The target was a PqqD family protein from Candidatus Roizmanbacteria.

Target sequence: MRMKQKKIKINKGFVYQDVEDEMIIFDSENSVLLTFNETAAFIFKKLSKGVDVEKINTTLVKTYDVTEKVARKDINNLIGALLKKKIISE

Starting antibody Fv, numbered sequentially along each chain: VH: DVKLQESGGGLVQPGGSLKLSCAASGFTFSDYDMSWVRQTPEKRLEWVAYITSNSGVTYYPDTVKGRFTISRDNAKNTLYLQMNSLKEDTAMYYCARVDIDEGDEETFAVWGAGTTVTVSS VL: DIQMTQSPSSLSASLGGKVTITCKASQDVSNYLAWYQHKPGKGPRLLIHYASTLQPGIPSRFSGSGSGRDYSFSISNLEPEDIATYYCLQSESYFTFGGGTKLEIK

Backbone model:
């Protein structure tokens, strides 16, 4: 039985813009430019809408023809990176 | 034997472009984030680009944003740095493997010997 | 962004002696502080991470300490191979190196 996931909030100080199927994010406090590729942008957009991680995993597997193991690793790595850079919070 | 080897440095004119490569061996390249760090003629070390292990996210400081692009080919165990619109970019460029511990500390744990880029008018 | 002030910029010491180098951050870096050794013709070498944790294979005469904004790095029992430039790196918020310390042994 899986516990209910906390909603992830996007913190202030970040400006983002879609560029085709990718995303550009500017960290205004640190003057750093970030780019997300197609799969990272997809995951991030779903997270920002409060979509459950397990549902994101299922959708990612279907949409991008990747294994569940690869998709879960990509989701967890992105969440970890975003938390470390304080782009999101739990 | 863990090894990083940079190549592609040289002399370029202001406004020119250059692409650096870094060949990795002795470890599972696709498990690691990677970075480029440069040493200026004044002997300062400056981080210039970062890429996650799956290429999902790249980061750049303001000094190079819009001019530099980091990329990787995990099938070839190779990291790249495309440098455009070169100006105050003369430096020794190092490829570095990023190690991330349980506390999410990012360190540049493995380095190459570097490749020199000289921007000369 | 985070500024790192490293002191001194150069120093000279005797074999078998001890030296201490400091780095001060413009804000708290929560021990996300590493120390590197750099010799001409080679890439930098990671010595210490997380303020005080010695990398595997690094001699115990290298040590680090500190917290918050204030960090120190020491080499005891100086050997000729310790001639190098030393840098701190904060990784709490992206990456900022200290200005470096050139060590000579007389």

All structures and binding outcomes described here were predicted by computation, and none was measured in an experiment.

The first design combined heavy S55R, heavy G56Y and light Y94A, and it ranked far lower than the starting antibody. Originally, heavy S55 and G56 made backbone hydrogen bonds to target N37, while light Y94 hydrogen-bonded to target D27 and lay against D27, N30, V32 and K85. The variant could not be placed reliably on the target. Removing the well-surrounded tyrosine ring may have hurt, but its effect could not be separated from the heavy-chain changes.

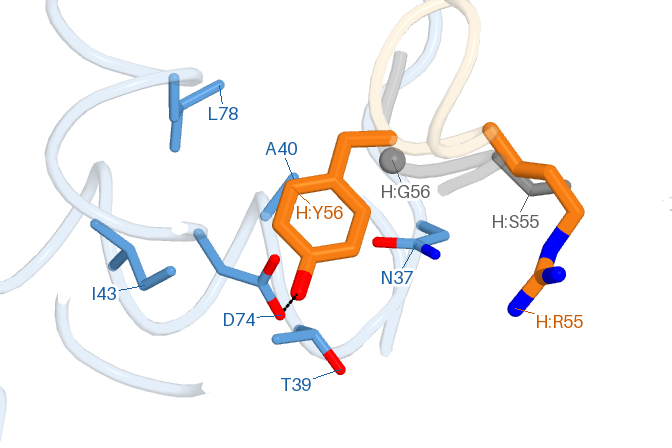
Heavy G56Y and S55R are shown with target N37, T39, A40, I43, D74 and L78, with old side chains in gray, new ones in orange and target residues in blue. The close-ups each come from a single predicted structure, whose polar contacts are dashed; some don't hold up in repeat predictions, and the text doesn't count them.

Heavy T58A, made alone in the starting antibody, gave a better predicted binder. This CDR-H2 threonine had hydrogen-bonded to target T35 through both its backbone and its side chain. Alanine kept only the backbone bond, suggesting that the hydroxyl was dispensable, although the contacts did not explain why removing it helped. This design became the running best.

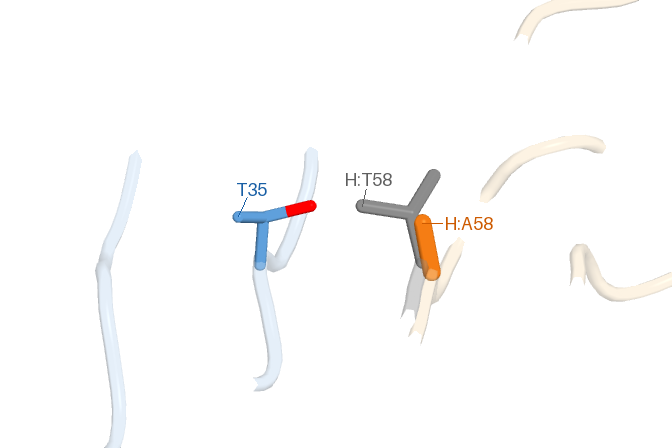
Heavy T58A is shown beside target T35.

Adding heavy G56V, heavy A58I and light S93Q produced a design that ranked far lower. Heavy V56 and I58 kept the backbone bonds to target N37 and T35, and light Q93 still hydrogen-bonded to target N30. However, heavy S55 lost its bond to target N37, and heavy K65 came away from target F26. Two more β-branched side chains may have fitted CDR-H2 poorly, though neither was tested alone.

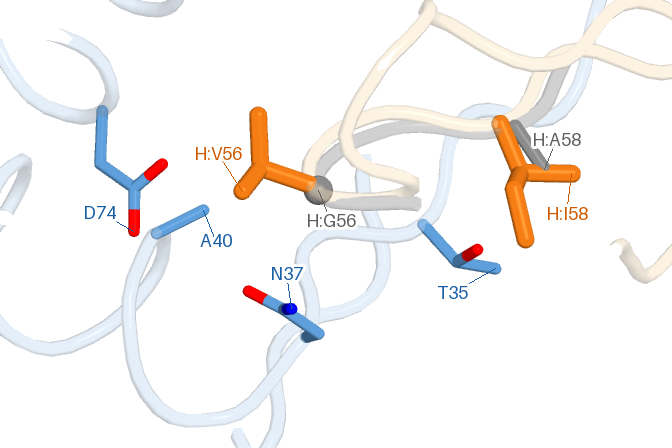
Heavy G56V and A58I are shown with target T35, N37, A40 and D74.

With heavy S53T, the ranking was essentially unchanged. Serine and threonine both only grazed target N77, so the extra methyl group apparently had little to act on. The mutation was not kept.

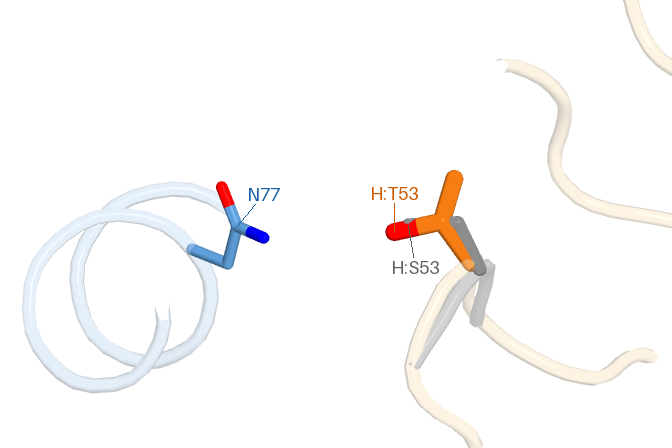
Heavy S53T is shown near target N77.

Heavy S55F, V57L and A58V together made a much poorer predicted binder. In the running best, this stretch of CDR-H2 made backbone bonds to target N37 and T35, with heavy V57 resting on target F36 between them. No dependable binding arrangement emerged for the variant. Enlarging three nearby side chains may have disturbed the close approach that backbone pairing requires.

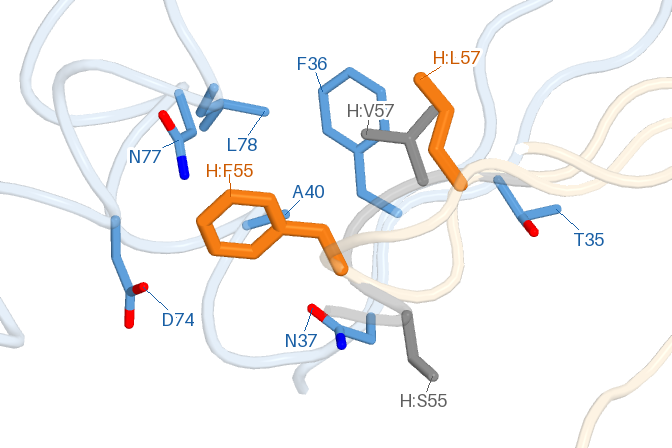
Heavy S55F and V57L are shown with target T35, F36, N37, D74 and L78.

The next design carried heavy N54H, G56N, A58E and Y59V and ranked far below the running best. Heavy H54 retained a hydrogen bond to target D74, and heavy N56 and E58 added bonds to target N37 and T35. Meanwhile, heavy V59 touched target L34 but no longer reached K85 as the tyrosine had. That lost packing may have mattered, and new polar bonds often gain little because they replace bonds to water.

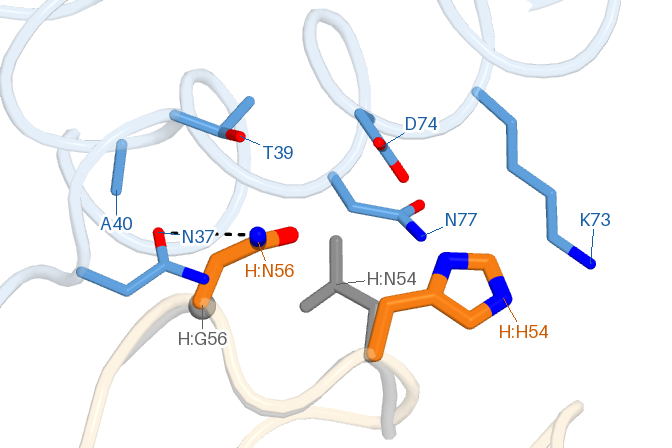
Heavy G56N and N54H are shown with target N37, T39, A40, K73 and D74.

A design with heavy S55T, heavy Y59D and light Y32D was a far poorer predicted binder, and its placement on the target was uncertain. Heavy S55 had bonded to target N37, and light Y32 had only brushed target K84. Heavy Y59 had covered target L34 and K85, so a short, charged aspartate beside that leucine was one plausible cause.

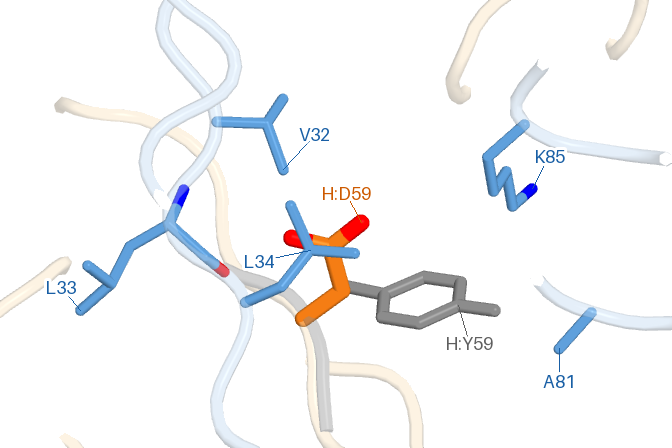
Heavy Y59D, overlaid on the earlier design's pose, is shown with target V32, L33, L34, A81 and K85.

Heavy D104N with light S93G and Y94F ranked about level with the running best and was not carried forward. Heavy N104 gained a hydrogen bond to target K84, while the light-chain mutations removed those to target N30 and D27. Light F94 still lay against target N30, V32 and K85, which suggested that the ring mattered more than its hydroxyl, though gains and losses could have cancelled.

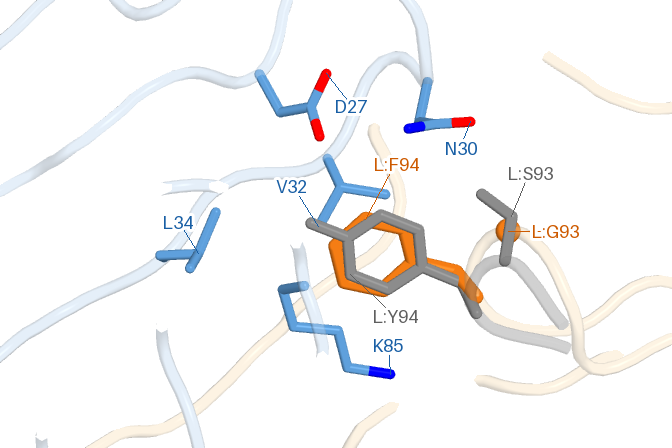
Light Y94F and S93G are shown with target D27, N30, V32, L34 and K85.

Combining heavy V57K and E106L with light E92Y and S93N sent the ranking far lower. The two glutamates had formed salt bridges, heavy E106 with target K85 and light E92 with target K86. The mutations removed both charges and put a lysine where heavy V57 had met target F36. No reliable complex was predicted, but a more positive binder might have suited this lysine-rich surface poorly.

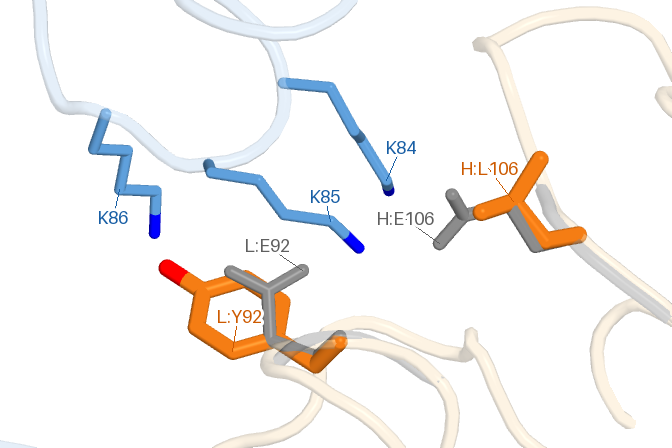
Light E92Y and heavy E106L, overlaid on the earlier design's pose, are shown with target K84, K85 and K86.

Heavy G103R made no appreciable difference to the ranking. Neither residue at this CDR-H3 position had a consistent contact with the target, which probably explained why so large a change was tolerated. The running best kept its glycine.

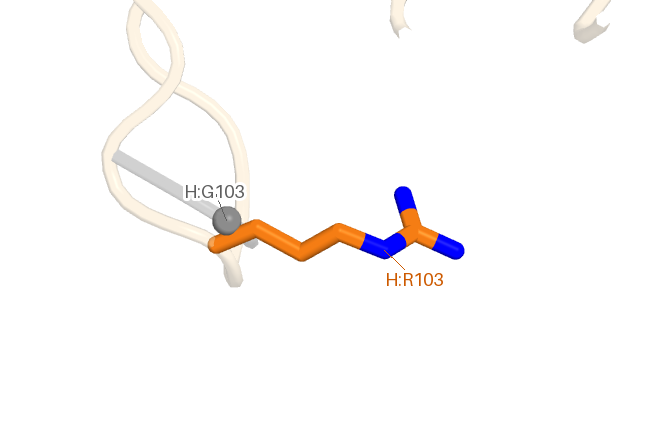
Heavy G103R is shown with no target residue close enough to draw.

Heavy S55D, G56V and V57Y plus light Y32W yielded a much poorer predicted binder. The backbone bonds to target N37 survived, and heavy Y57 reached beyond target F36 to L34, L78 and A81. Light W32, like the tyrosine, only skimmed target K84. The contacts did not explain the drop, since the interface had gained packing.

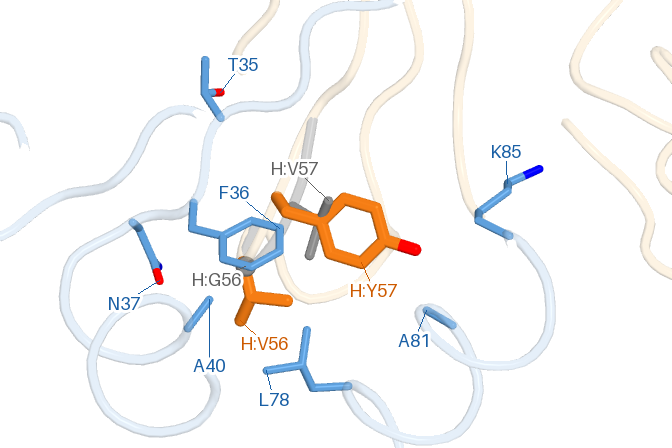
Heavy V57Y and G56V are shown with target F36, N37, L78, A81 and K85.

The design with heavy G56F, heavy D99E and light S93V ranked higher. Heavy F56 preserved the backbone bond to target N37 and laid its ring against the target's helical residues T39, A40, I43 and D74. Light V93 exchanged a hydrogen bond to target N30 for packing, and heavy position 99 had no stable target contact before or after. Covering a surface that glycine could not reach was a plausible source of the gain, though it was not isolated. All three mutations joined heavy T58A in the running best.

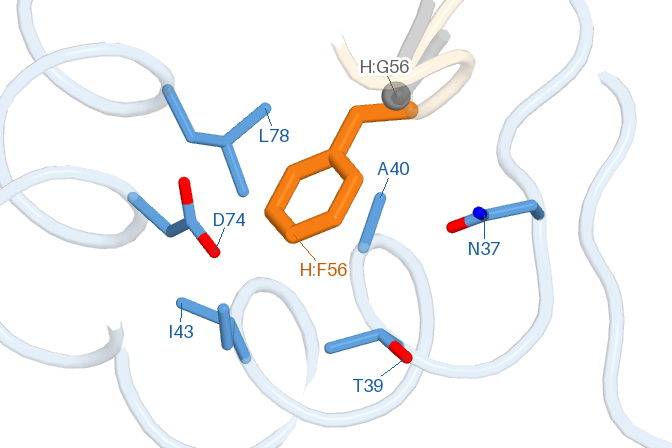
Heavy G56F is shown with target N37, T39, A40, I43, D74 and L78.

On that background, heavy F56L, V57L and Y59R with light Y32L ranked far lower. Heavy L56 fell short of target I43, heavy L57 added contact with target L78, and light L32 stayed off the interface. Heavy R59 still touched target L34 but brought a positive charge close to target K85, where the tyrosine had packed. Repulsion there may have contributed to the fall.

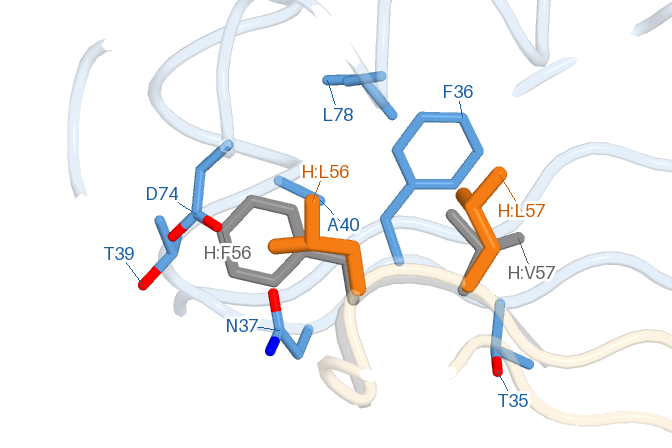
Heavy F56L and V57L are shown with target F36, N37, T39, A40, D74 and L78.

Heavy F56M and Y59M, together with light E92Y and F95P, gave a better predicted binder. Heavy M56 kept its backbone bond and its contacts with target T39, A40 and D74, trading I43 for packing on N37 and L78. Heavy M59 spanned target L34 and K85 as the tyrosine had.

In CDR-L3, light S91 and Y92 gained backbone bonds to target K84, and light Y92 leaned on target K86. Light V93 left target N30 and made a backbone bond to target K85. Light P95 had no lasting contact itself, but proline may have helped shape the loop. Although heavy S55 lost its bond to target N37, the design became the running best, with no single mutation identifiable as the cause.

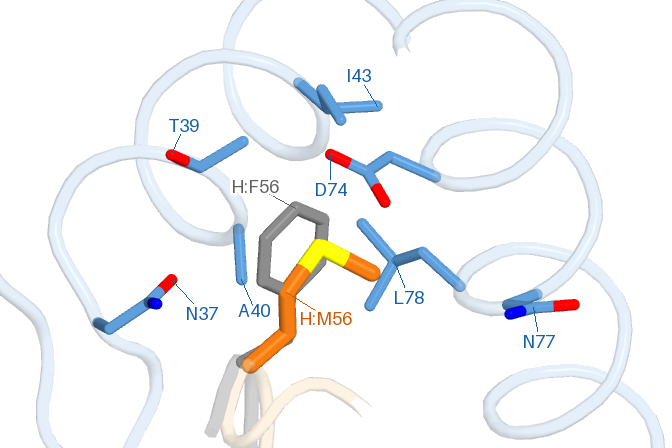
Heavy F56M is shown with target N37, T39, A40, I43, D74 and L78.

Heavy A58F ranked about the same as this running best. The backbone bond to target T35 persisted, the ring settled against that threonine, and heavy S55 regained its bond to target N37. The position apparently had room for a large side chain without profiting from it, and alanine was retained.

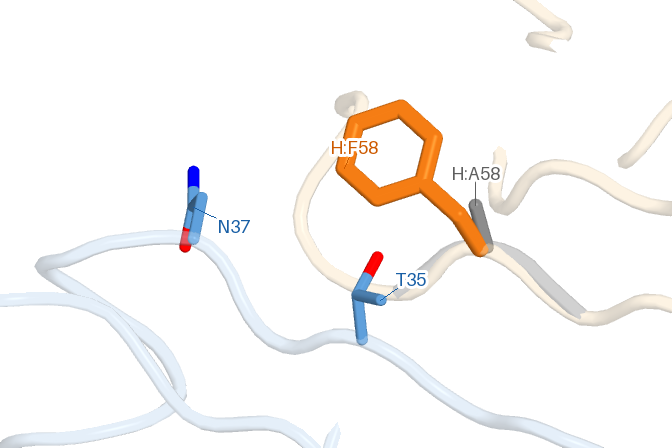
Heavy A58F is shown with target T35 and N37.

Light Y94V alone made a far poorer predicted binder. Valine still touched target N30 and V32 but lost the tyrosine's contact with K85. The backbone bonds from light S91, Y92 and V93 to target K84 and K85 also disappeared. This suggested that the ring both packed against the lysine and held the neighbouring loop in place.

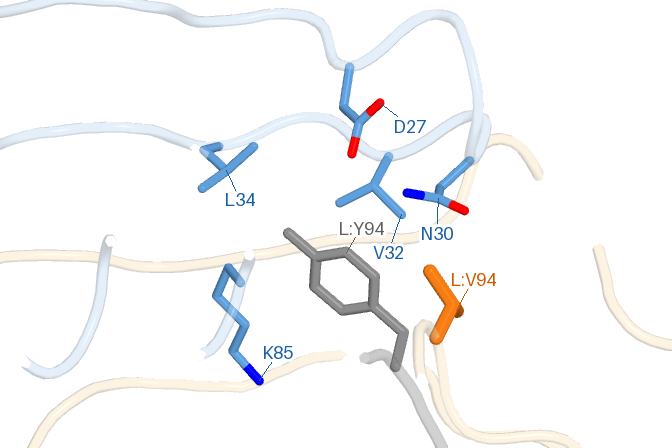
Light Y94V is shown with target D27, N30, V32, L34 and K85.

With light S91T, V93T and Y94W, the design ranked lower than the running best. Light W94 kept the tyrosine's contacts, added target L34 and hydrogen-bonded to target D27. Yet light positions 91 to 93 lost their backbone bonds to target K84 and K85, with light Y92 bonding to target K86 instead. The loop's altered fit may have outweighed the larger ring's extra contacts.

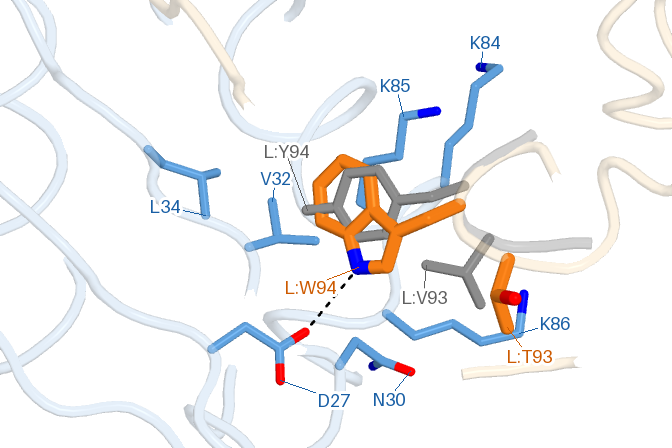
Light Y94W and V93T are shown with target D27, N30, V32, L34, K84, K85 and K86.

Heavy D31E, heavy S55A and light Y94T together ranked far lower. Heavy D31 and S55 had been only marginally in touch with target K73 and N37. Light T94 kept target V32 but lost N30 and K85, and light Y92 and V93 lost their backbone bonds to target K84 and K85. The resemblance to light Y94V pointed to the missing ring as the likeliest cause.

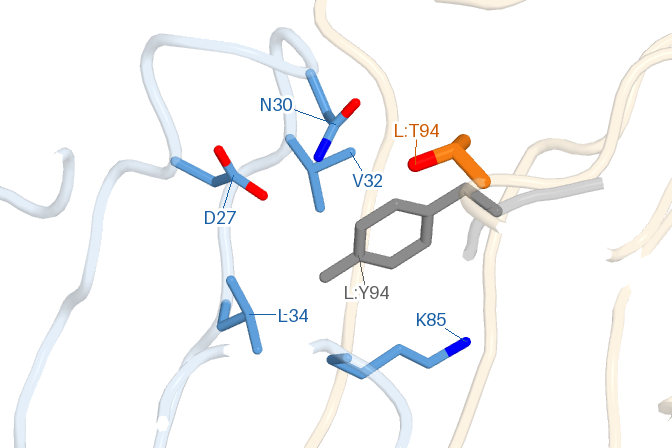
Light Y94T is shown with target D27, N30, V32, L34 and K85.

The best design overall carried heavy G56M, T58A, Y59M and D99E with light E92Y, S93V and F95P. It ranked far higher than the starting antibody, and its interface was predicted with confidence.

Final sequence: VH: DVKLQESGGGLVQPGGSLKLSCAASGFTFSDYDMSWVRQTPEKRLEWVAYITSNSMVAMYPDTVKGRFTISRDNAKNTLYLQMNSLKEDTAMYYCARVEIDEGDEETFAVWGAGTTVTVSS VL: DIQMTQSPSSLSASLGGKVTITCKASQDVSNYLAWYQHKPGKGPRLLIHYASTLQPGIPSRFSGSGSGRDYSFSISNLEPEDIATYYCLQSYVYPTFGGGTKLEIK

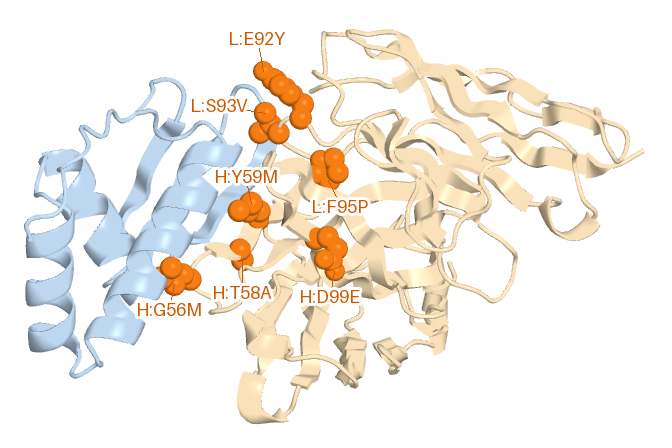
The whole final complex is shown with the target in pale blue, the binder in pale orange and side chains that differ from the start as orange spheres.

For this target, the predictions favored backbone pairing along target S31 to N37, supplied by heavy positions 56, 58, 60 and 62, with heavy N54 bonding to target D74. Alanine was enough at heavy 58. The highest-ranked designs had methionine or phenylalanine at heavy 56 against the target's helices, valine at heavy 57 on target F36, and an uncharged methionine or tyrosine at heavy 59 long enough to reach both target L34 and K85. At target K84 to K86, the predictions favored a salt bridge from heavy E106, backbone bonds from light 91 to 93, and an aromatic ring at light 94, with tyrosine the best supported.

The clearest thing to avoid was a small side chain at light 94. Charged or short residues at heavy 59, valine at heavy 56, and replacements of heavy S55 or V57 also appeared only in much poorer predicted binders, although always alongside other mutations.